Target, the anti-sigma F factor antagonist from Alicyclobacillaceae: MKVQIETMNRGAMMVATLHGELDHHAAENVRGTLDREIEATKVDCLILDLRGVTFMDSSGLGVILGRYKKMQAISGELVVTSLSKPVERLFEMSGLHKIMKIYKDRETAIKALKEVTK

Starting design, a 94-residue minibinder: SVKEVKALREIKDPDTLDVLAALLAFALARYARGEVTEEEAERWIRRQFREIHVTDERELDLLMEELRRIVREAGDDVEELRRRIRALFDYIRQ

Predicted structure:
């Protein structure tokens, strides 16, 4: 599991791109990396780009819920993009799709969130 | 008494409670099927509560006691587990 962090929109927006399997083994590292970056930048919006996520389990869903709550605590927003069909099904089964916006790709999410964060 | 878990009252969004109940139901079902040990399931569940700011160890102990009762009664039935866990949250928040 690899996490790439990009900031944009003068630091108001962060894109975290995940690659690999987001499972029990990866969860702690991903959580730690995202929390450090959120705390350092205090972004308004976090985009989780899941295009490279080949597998996810309930530990991965827990990481995402926890980051949703962390963004809520700083009055920010969390969105997700580029869900594979298996991951999309997990979001639907858990109800995560009811609490956060899901975009087809990061370009669409960036455009939509730039309209709000300006 | 589990009604002493006041931290759950701070969660205003019912959809967030539904997601949490689903995640806990998945974990309890895995435990009931023998896919993880009780200790592994409990550690993971406590972490999920802490992630949503339920951090007091006494409150976590009370929640775990209720979840053990729920899994004894519902087994590995995810939908029944989810329903009972959500009902527990609603009871606490009254």
């Amino acid at each position: 599991m690899k996490v790439q962090i990009e900031t944009m929109n003068r630091g108001a927006m962060m894109v975290a791109t995940l690659h690999g399997e987001l499972d029990h083994h990866a969860a702690e590292n991903v959580r730690g990396t995202l929390d450090r970056e959120i705390e350092a930048t205090k972004v308004d919006c976090l985009i989780l780009d899941l295009r490279g996520v080949t597998f996810m389990d309930s530990s991965g869903l827990g990481v995402i819920l926890g980051r949703y709550k962390k963004m809520q605590a700083i009055s920010g927003e969390l969105v997700v993009t580029s869900l594979s069909k298996p991951v999309e099904r997990l979001f639907e089964m858990s109800g995560l799709h009811k609490i956060m916006k899901i975009y087809k790709d990061r370009e669409t999410a960036i455009k939509a969130l730039k309209e709000v964060t300006k | 008494s589990v009604k002493e878990v006041k931290a759950l009252r701070e969660i205003k969004d019912p959809d967030t409670l539904d997601v949490l109940a689903a995640l806990l139901a998945f974990a309890l079902a895995r435990y009931a099927r023998g896919e993880v040990t009780e200790e592994e399931a409990e550690r993971w569940i406590r972490r999920q509560f802490r992630e949503i700011h339920v951090t007091d160890e006494r409150e976590l102990d009370l929640l775990m006691e209720e979840l053990r009762r729920i899994v004894r009664e519902a087994g590995d039935d995810v939908e029944e587990l989810r329903r009972r866990i959500r009902a527990l949250f609603d009871y606490i928040r009254q």

The site is a largely helical face of the target, with a hydrophobic patch (L61, L65, M93, L96) and polar residues including R31, S58, R67 and K69. Binder helix 2 lays V19, L23 and F26 on the patch, while helix 3 meets the polar side through W44, E51 and I52. All structures and binding outcomes here are computed, not measured. Substitutions always refer to the binder, and each design is built on and compared with the incumbent, the best so far.

## Design 1: E51D/I52L

Predicted binding by the E51D/I52L variant surpasses that of the starting design. The shorter D51 keeps the salt bridges to target R31 and R67 and now packs against target G66. L52 retains the contact with target K69 and also reaches L65. Closer packing with the charge pairs intact is a plausible reason, though neither substitution is tested alone. This becomes the incumbent.

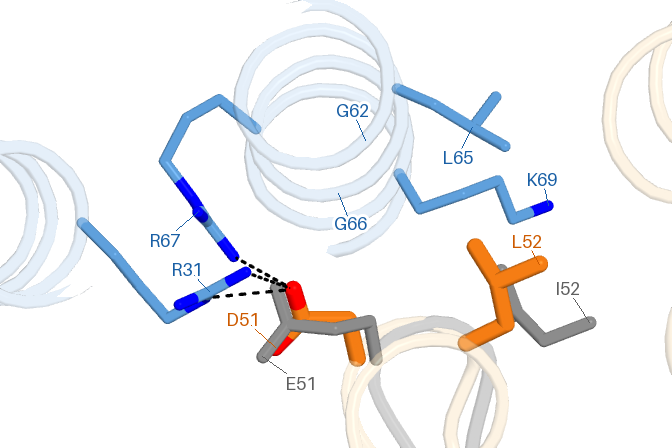
E51D/I52L near target R31, L65, G66, R67 and K69, with old side chains gray, new ones orange and target residues blue. These views use one predicted model apiece and draw its polar contacts as dashes; the text follows the consensus of the predictions, so the two can differ.

## Design 2: F26R/Q48H

Here is the call for F26R/Q48H: predicted binding is down. F26 lies against target S58 and M93, whereas R26 keeps only M93, and the binder shifts. Position 48 makes only marginal contact before or after. A charge probably sits poorly beside the hydrophobic patch, and the shift also brings binder R30 near the like-charged target R89.

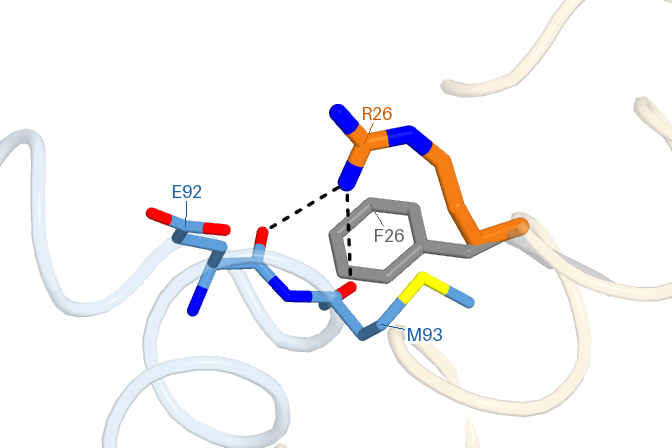
F26R near target E92 and M93, with the old binder laid onto the new pose.

## Design 3: L23S/D51Y/H53W

The L23S/D51Y/H53W mutant looks like a step backward in the predictions. The small, polar S23 gives up leucine's packing on target L61 and L65, and Y51 cannot form salt bridges. In the shifted pose, Y51 rests on target F55 and D57, and the previously idle position 53 meets target H24 and H25. These aromatic contacts apparently fail to repay the losses.

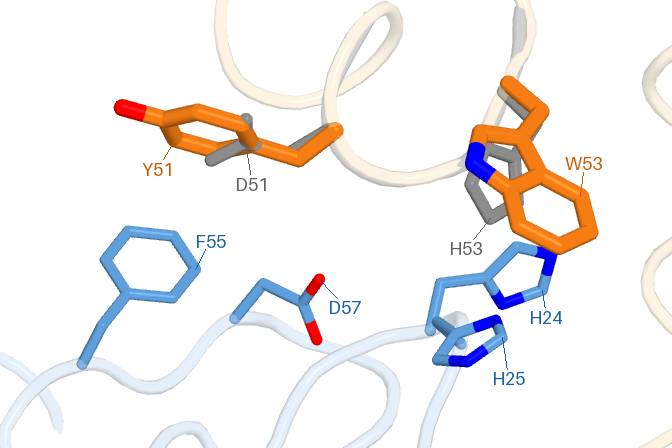
D51Y/H53W near target H24, H25, F55 and D57, with the old binder laid onto the new pose.

## Design 4: L23I/A27E

Carrying L23I/A27E, the binder is expected to attach more firmly. A27 has no steady partner, but E27 is long enough to hydrogen-bond to target H24 and S58. I23 stays on target L61 and lets go of L65, which binder L20 picks up. Binder F26 also reaches target L61, and binder R30 pairs with target D57. The gain may come from the polar network, the repacking or both. Both substitutions join the incumbent.

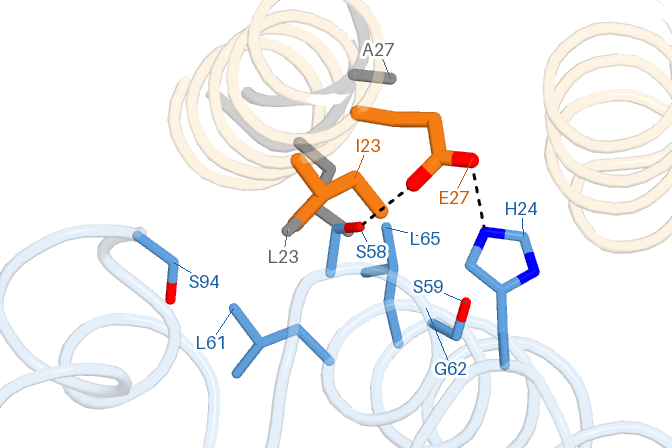
L23I/A27E near target H24, S58, S59, L61 and L65.

## Design 5: D15L/R30Y

The D15L/R30Y variant shows essentially unchanged predicted binding. L15 adds target I99 to the existing K98 contact. Y30 trades the salt bridge with target D57 for packing on D57 and H24, and binder W44 loses its hydrogen bond to target S59. Gains and losses may cancel, and the incumbent stays.

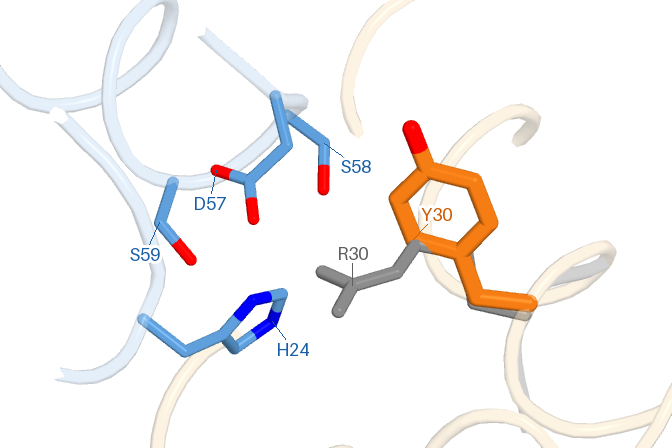
R30Y near target H24, D57, S58 and S59.

## Design 6: D18Y/L20R/R30S

Grafting D18Y/L20R/R30S onto the incumbent greatly loosens its predicted grip. No reliable pose emerges, so only the old contacts can guide us: D18 grazes target S94, L20 rests on target L65, and R30 pairs with target D57. Placing arginine beside a leucine is a reasonable suspect, but the three effects cannot be separated.

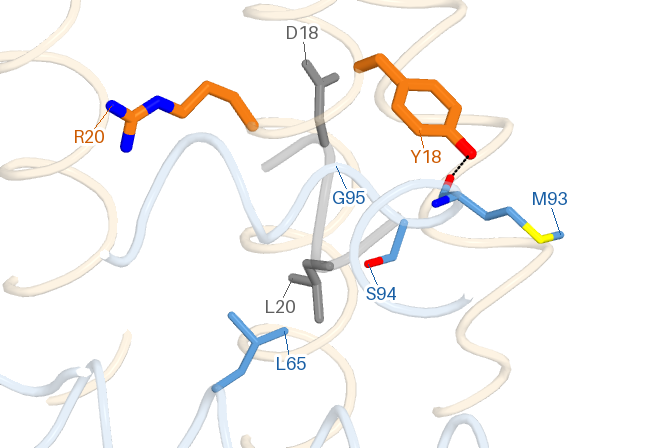
D18Y/L20R near target L65, M93, S94 and G95.

## Design 7: L20I/R30H

Computed binding by the L20I/R30H variant resembles that of the incumbent, which stays. I20 draws back from target L65 as binder I23 takes up that contact. H30 loses the salt bridge to target D57 and only brushes S58. As in design 5, that bridge seems dispensable while E27 is present.

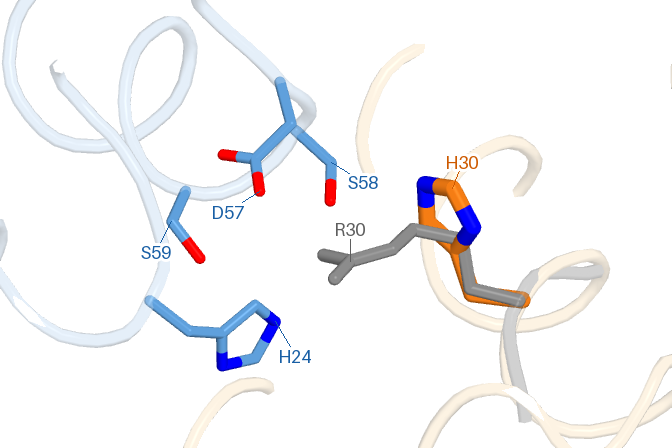
R30H near target H24, D57, S58 and S59.

## Design 8: E27Q/R30E

For E27Q/R30E, the call is that predicted binding is sharply down. Q27 loses the hydrogen bonds to target H24 and S58. E30 leaves target D57, whose charge it now shares, and pairs with target R89 in a different pose. Disturbing both neighboring polar contacts may leave too little to hold helix 2 in place.

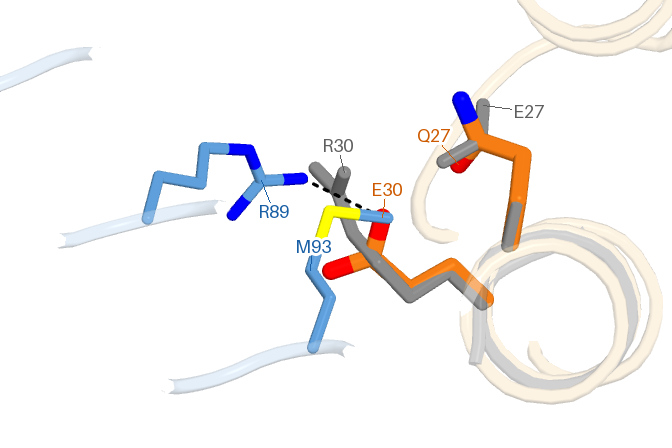
E27Q/R30E near target R89 and M93, with the old binder laid onto the new pose.

## Design 9: A22H/I23F

As modelled, the A22H/I23F mutant looks like a long step backward. H22 keeps target S94 and adds a hydrogen bond to the backbone of M93. F23 spreads from target L61 onto G62, L65, S94 and L96. However, binder L20 leaves target L65, and binder R82 loses its own bond to the M93 backbone. The contacts do not readily explain so large a drop, though the bulkier side chains may crowd the interface.

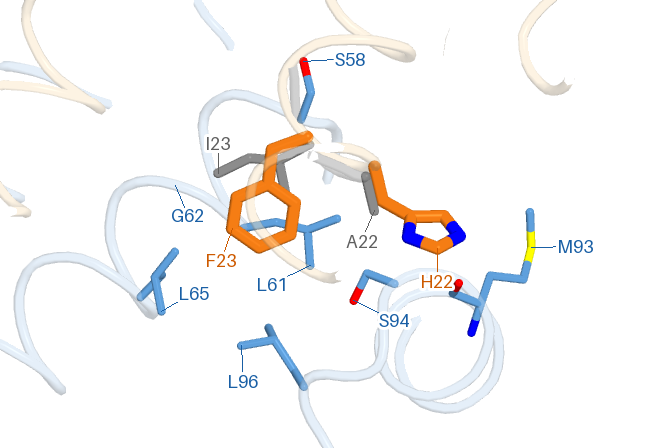
A22H/I23F near target L61, G62, L65, M93, S94 and L96.

## Design 10: V19Y/F26Y/E27Q

With V19Y/F26Y/E27Q, the binder is predicted to attach far less firmly. The variant has no dependable pose. In the incumbent, V19 nestles against target L65, G95 and L96, F26 covers target L61, M93 and S94, and E27 bonds to target H24 and S58. Tyrosine may be too large at 19, or its hydroxyl unwelcome at 26, but neither idea is tested alone.

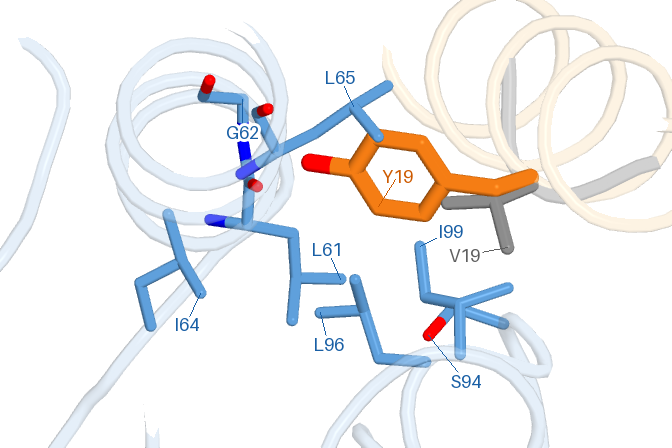
V19Y near target L61, L65, S94 and L96, with the variant laid onto the earlier design's pose.

## Design 11: D15L/T16V/F26M

The D15L/T16V/F26M variant shows about the same computed binding, so the incumbent stays. M26 covers target L61, M93 and S94 just as phenylalanine does, suggesting that nonpolar bulk matters more here than a ring. L15 again adds target I99, V16 remains as peripheral as threonine, and binder L20 slips off target L65.

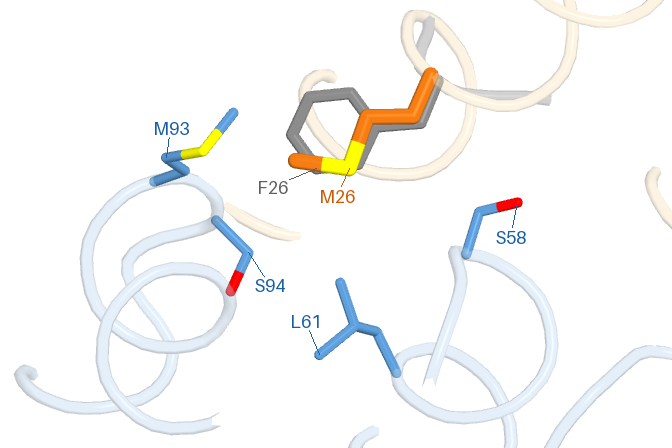
F26M near target S58, L61, M93 and S94.

## Design 12: F26H/D51L

Grafting F26H/D51L onto the incumbent loosens its modelled grip. The more polar H26 keeps target M93 but loses L61 and S94. L51 cannot pair with target R31 and R67 and, in a different pose, lies on F55 and D57. Tyrosine ends up there too in design 3, so the acid at 51 probably helps fix the binder's position.

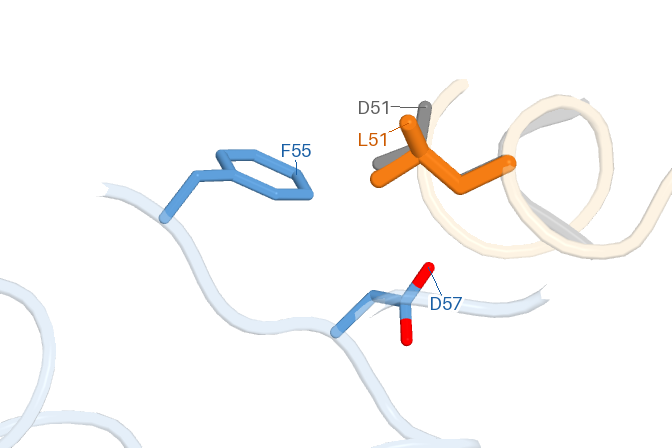
D51L near target F55 and D57, with the old binder laid onto the new pose.

## Design 13: I23L/E27Q/R30E

Predicted binding by the I23L/E27Q/R30E variant trails far behind that of the incumbent. The pose changes: position 23 moves from target L61 to M93 and S94, Q27 has no steady partner, and E30 again finds target R89. This repeats design 8, and restoring the original leucine offers no rescue.

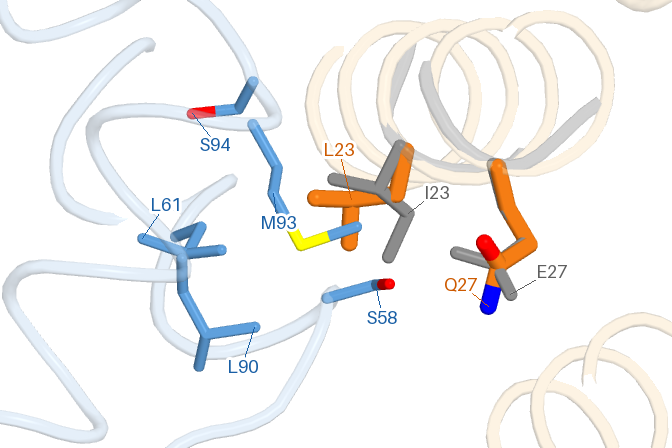
I23L/E27Q near target S58, L61, M93 and S94, with the old binder laid onto the new pose.

## Design 14: I23Q/R47E/R82L

The call for I23Q/R47E/R82L is that predicted binding is far down. No convincing pose is found. Q23 puts a polar amide where isoleucine meets target L61, and L82 cannot supply arginine's hydrogen bond to the backbone of target M93. E47 removes a like charge near target R31 but also forfeits a salt bridge with target E28. Any of these could contribute.

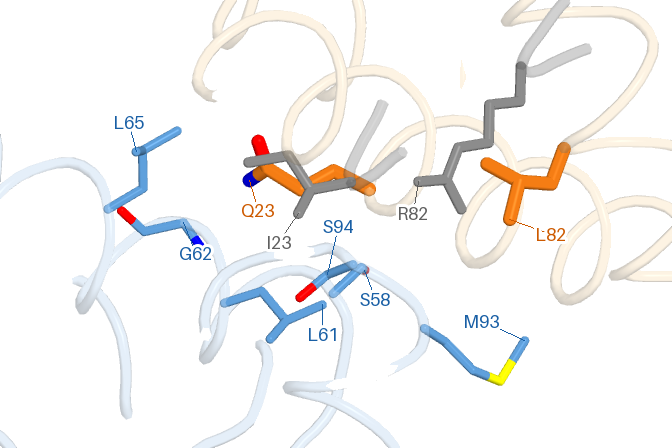
I23Q/R82L near target S58, L61, L65, M93 and S94.

## Design 15: D15T/E27Q

In the predictions, the D15T/E27Q mutant looks like a wash, and the incumbent stays. Q27 loses the hydrogen bonds to target H24 and S58, and binder W44 leaves target S58 and S59. Meanwhile T15 adds target I99, and binder I23 gains target G62 and L65. E27Q is tolerable here with R30 present, which points to R30E, or the combination, as the trouble in design 8.

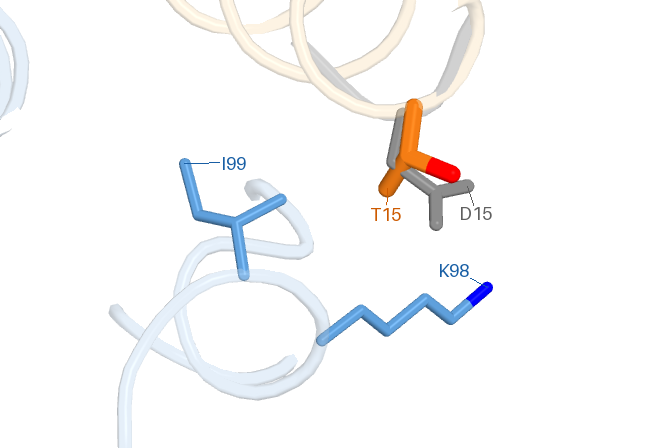
D15T near target K98 and I99.

## Design 16: D18R/E27N/V36A

Carrying D18R/E27N/V36A, the binder is expected to attach about as firmly as the incumbent, which is kept. Position 18 skims target S94 with either charge, and A36 loses only a faint contact with target H24. N27 gives up glutamate's hydrogen bonds, while binder V19 gains target S94 and binder I23 gains target S58. Small packing adjustments may again compensate.

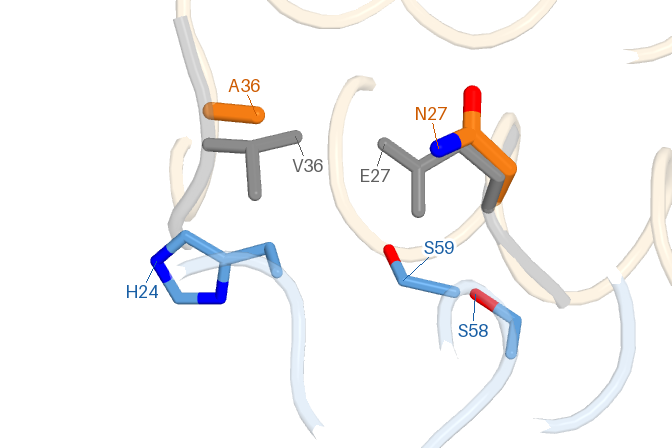
E27N/V36A near target H24, S58 and S59.

## Design 17: T16V/W44V/R47Q

The T16V/W44V/R47Q variant shows better predicted binding. Neutral Q47 still packs on target R31, shedding the like-charge clash along with the salt bridge to target E28. V44 largely abandons tryptophan's contacts with target H24, S58 and S59, and V16 remains marginal. Binder I23 gains target S58 and L65, although binder L20 leaves L65. Less repulsion and less bulk may let the helices settle better, but no single substitution can be credited. All three enter the incumbent.

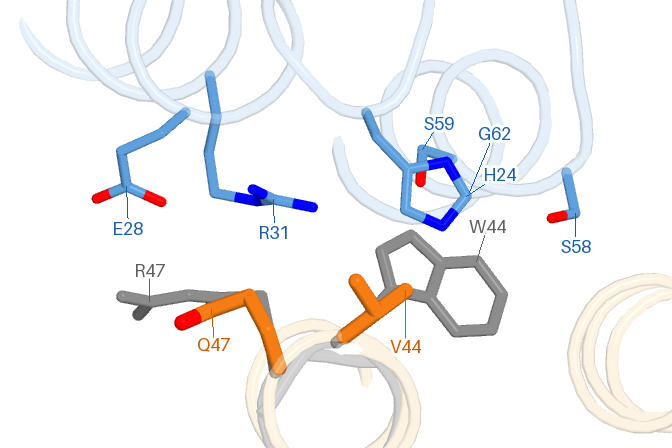
W44V/R47Q near target H24, E28, R31, S58 and S59.

## Design 18: R30E/L52V

Grafting R30E/L52V onto the incumbent leaves its predicted grip about unchanged, so neither is kept. V52 holds target L65 and K69 as leucine does. E30 loses target H24 and faces the like-charged D57, but hydrogen-bonds to S58. With E27 present, the charge reversal is tolerated. The drop in design 8 therefore likely reflects the paired changes, although the background also differs here.

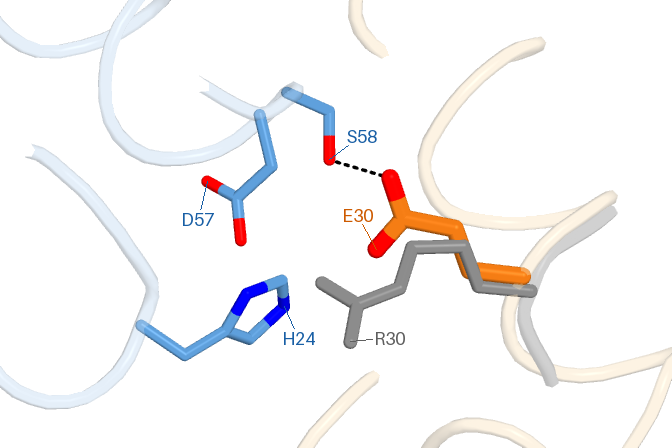
R30E near target H24, D57 and S58.

## What the target favors

The overall best is design 17, which carries T16V/L23I/A27E/W44V/R47Q/E51D/I52L. It has a confidently modelled interface and is predicted to bind far better than the starting design.

Its sequence: SVKEVKALREIKDPDVLDVLAAILAFELARYARGEVTEEEAERVIRQQFRDLHVTDERELDLLMEELRRIVREAGDDVEELRRRIRALFDYIRQ

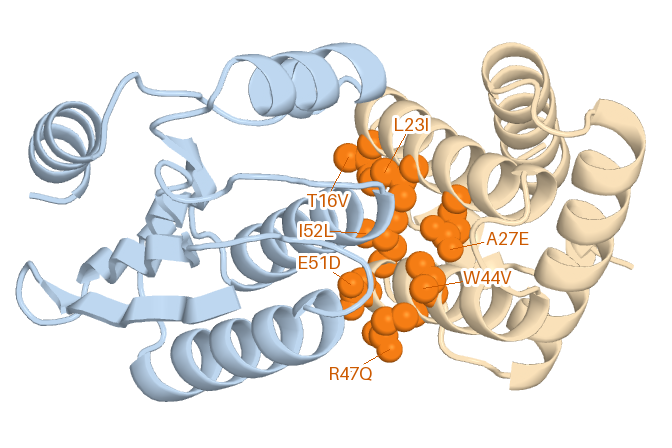
The final complex, with the target pale blue, the binder pale orange and side chains that differ from the start as orange spheres.

The predictions favor a nonpolar stripe along binder helix 2, covering target L61, L65, M93, S94 and L96. That means valine at 19, alanine at 22, isoleucine or leucine at 23, and phenylalanine or methionine at 26. Variants with larger or more polar residues in this stripe all fare worse, though always alongside other substitutions.

Around the stripe, they favor binder E27 and R30 facing target H24, S58 and D57. Either can be replaced while the other remains, but changing both to Q27 and E30 is best avoided. On helix 3, they favor an acid at 51 for target R31 and R67, and an aliphatic residue at 52 for target L65 and K69. The best design also has a small residue at 44 and a neutral one at 47, and keeps binder R82 bonded to the backbone of target M93. Binder positions 15 and 16 appear forgiving, so the priorities are to preserve the acid at 51 and keep charge and excess bulk off the hydrophobic patch.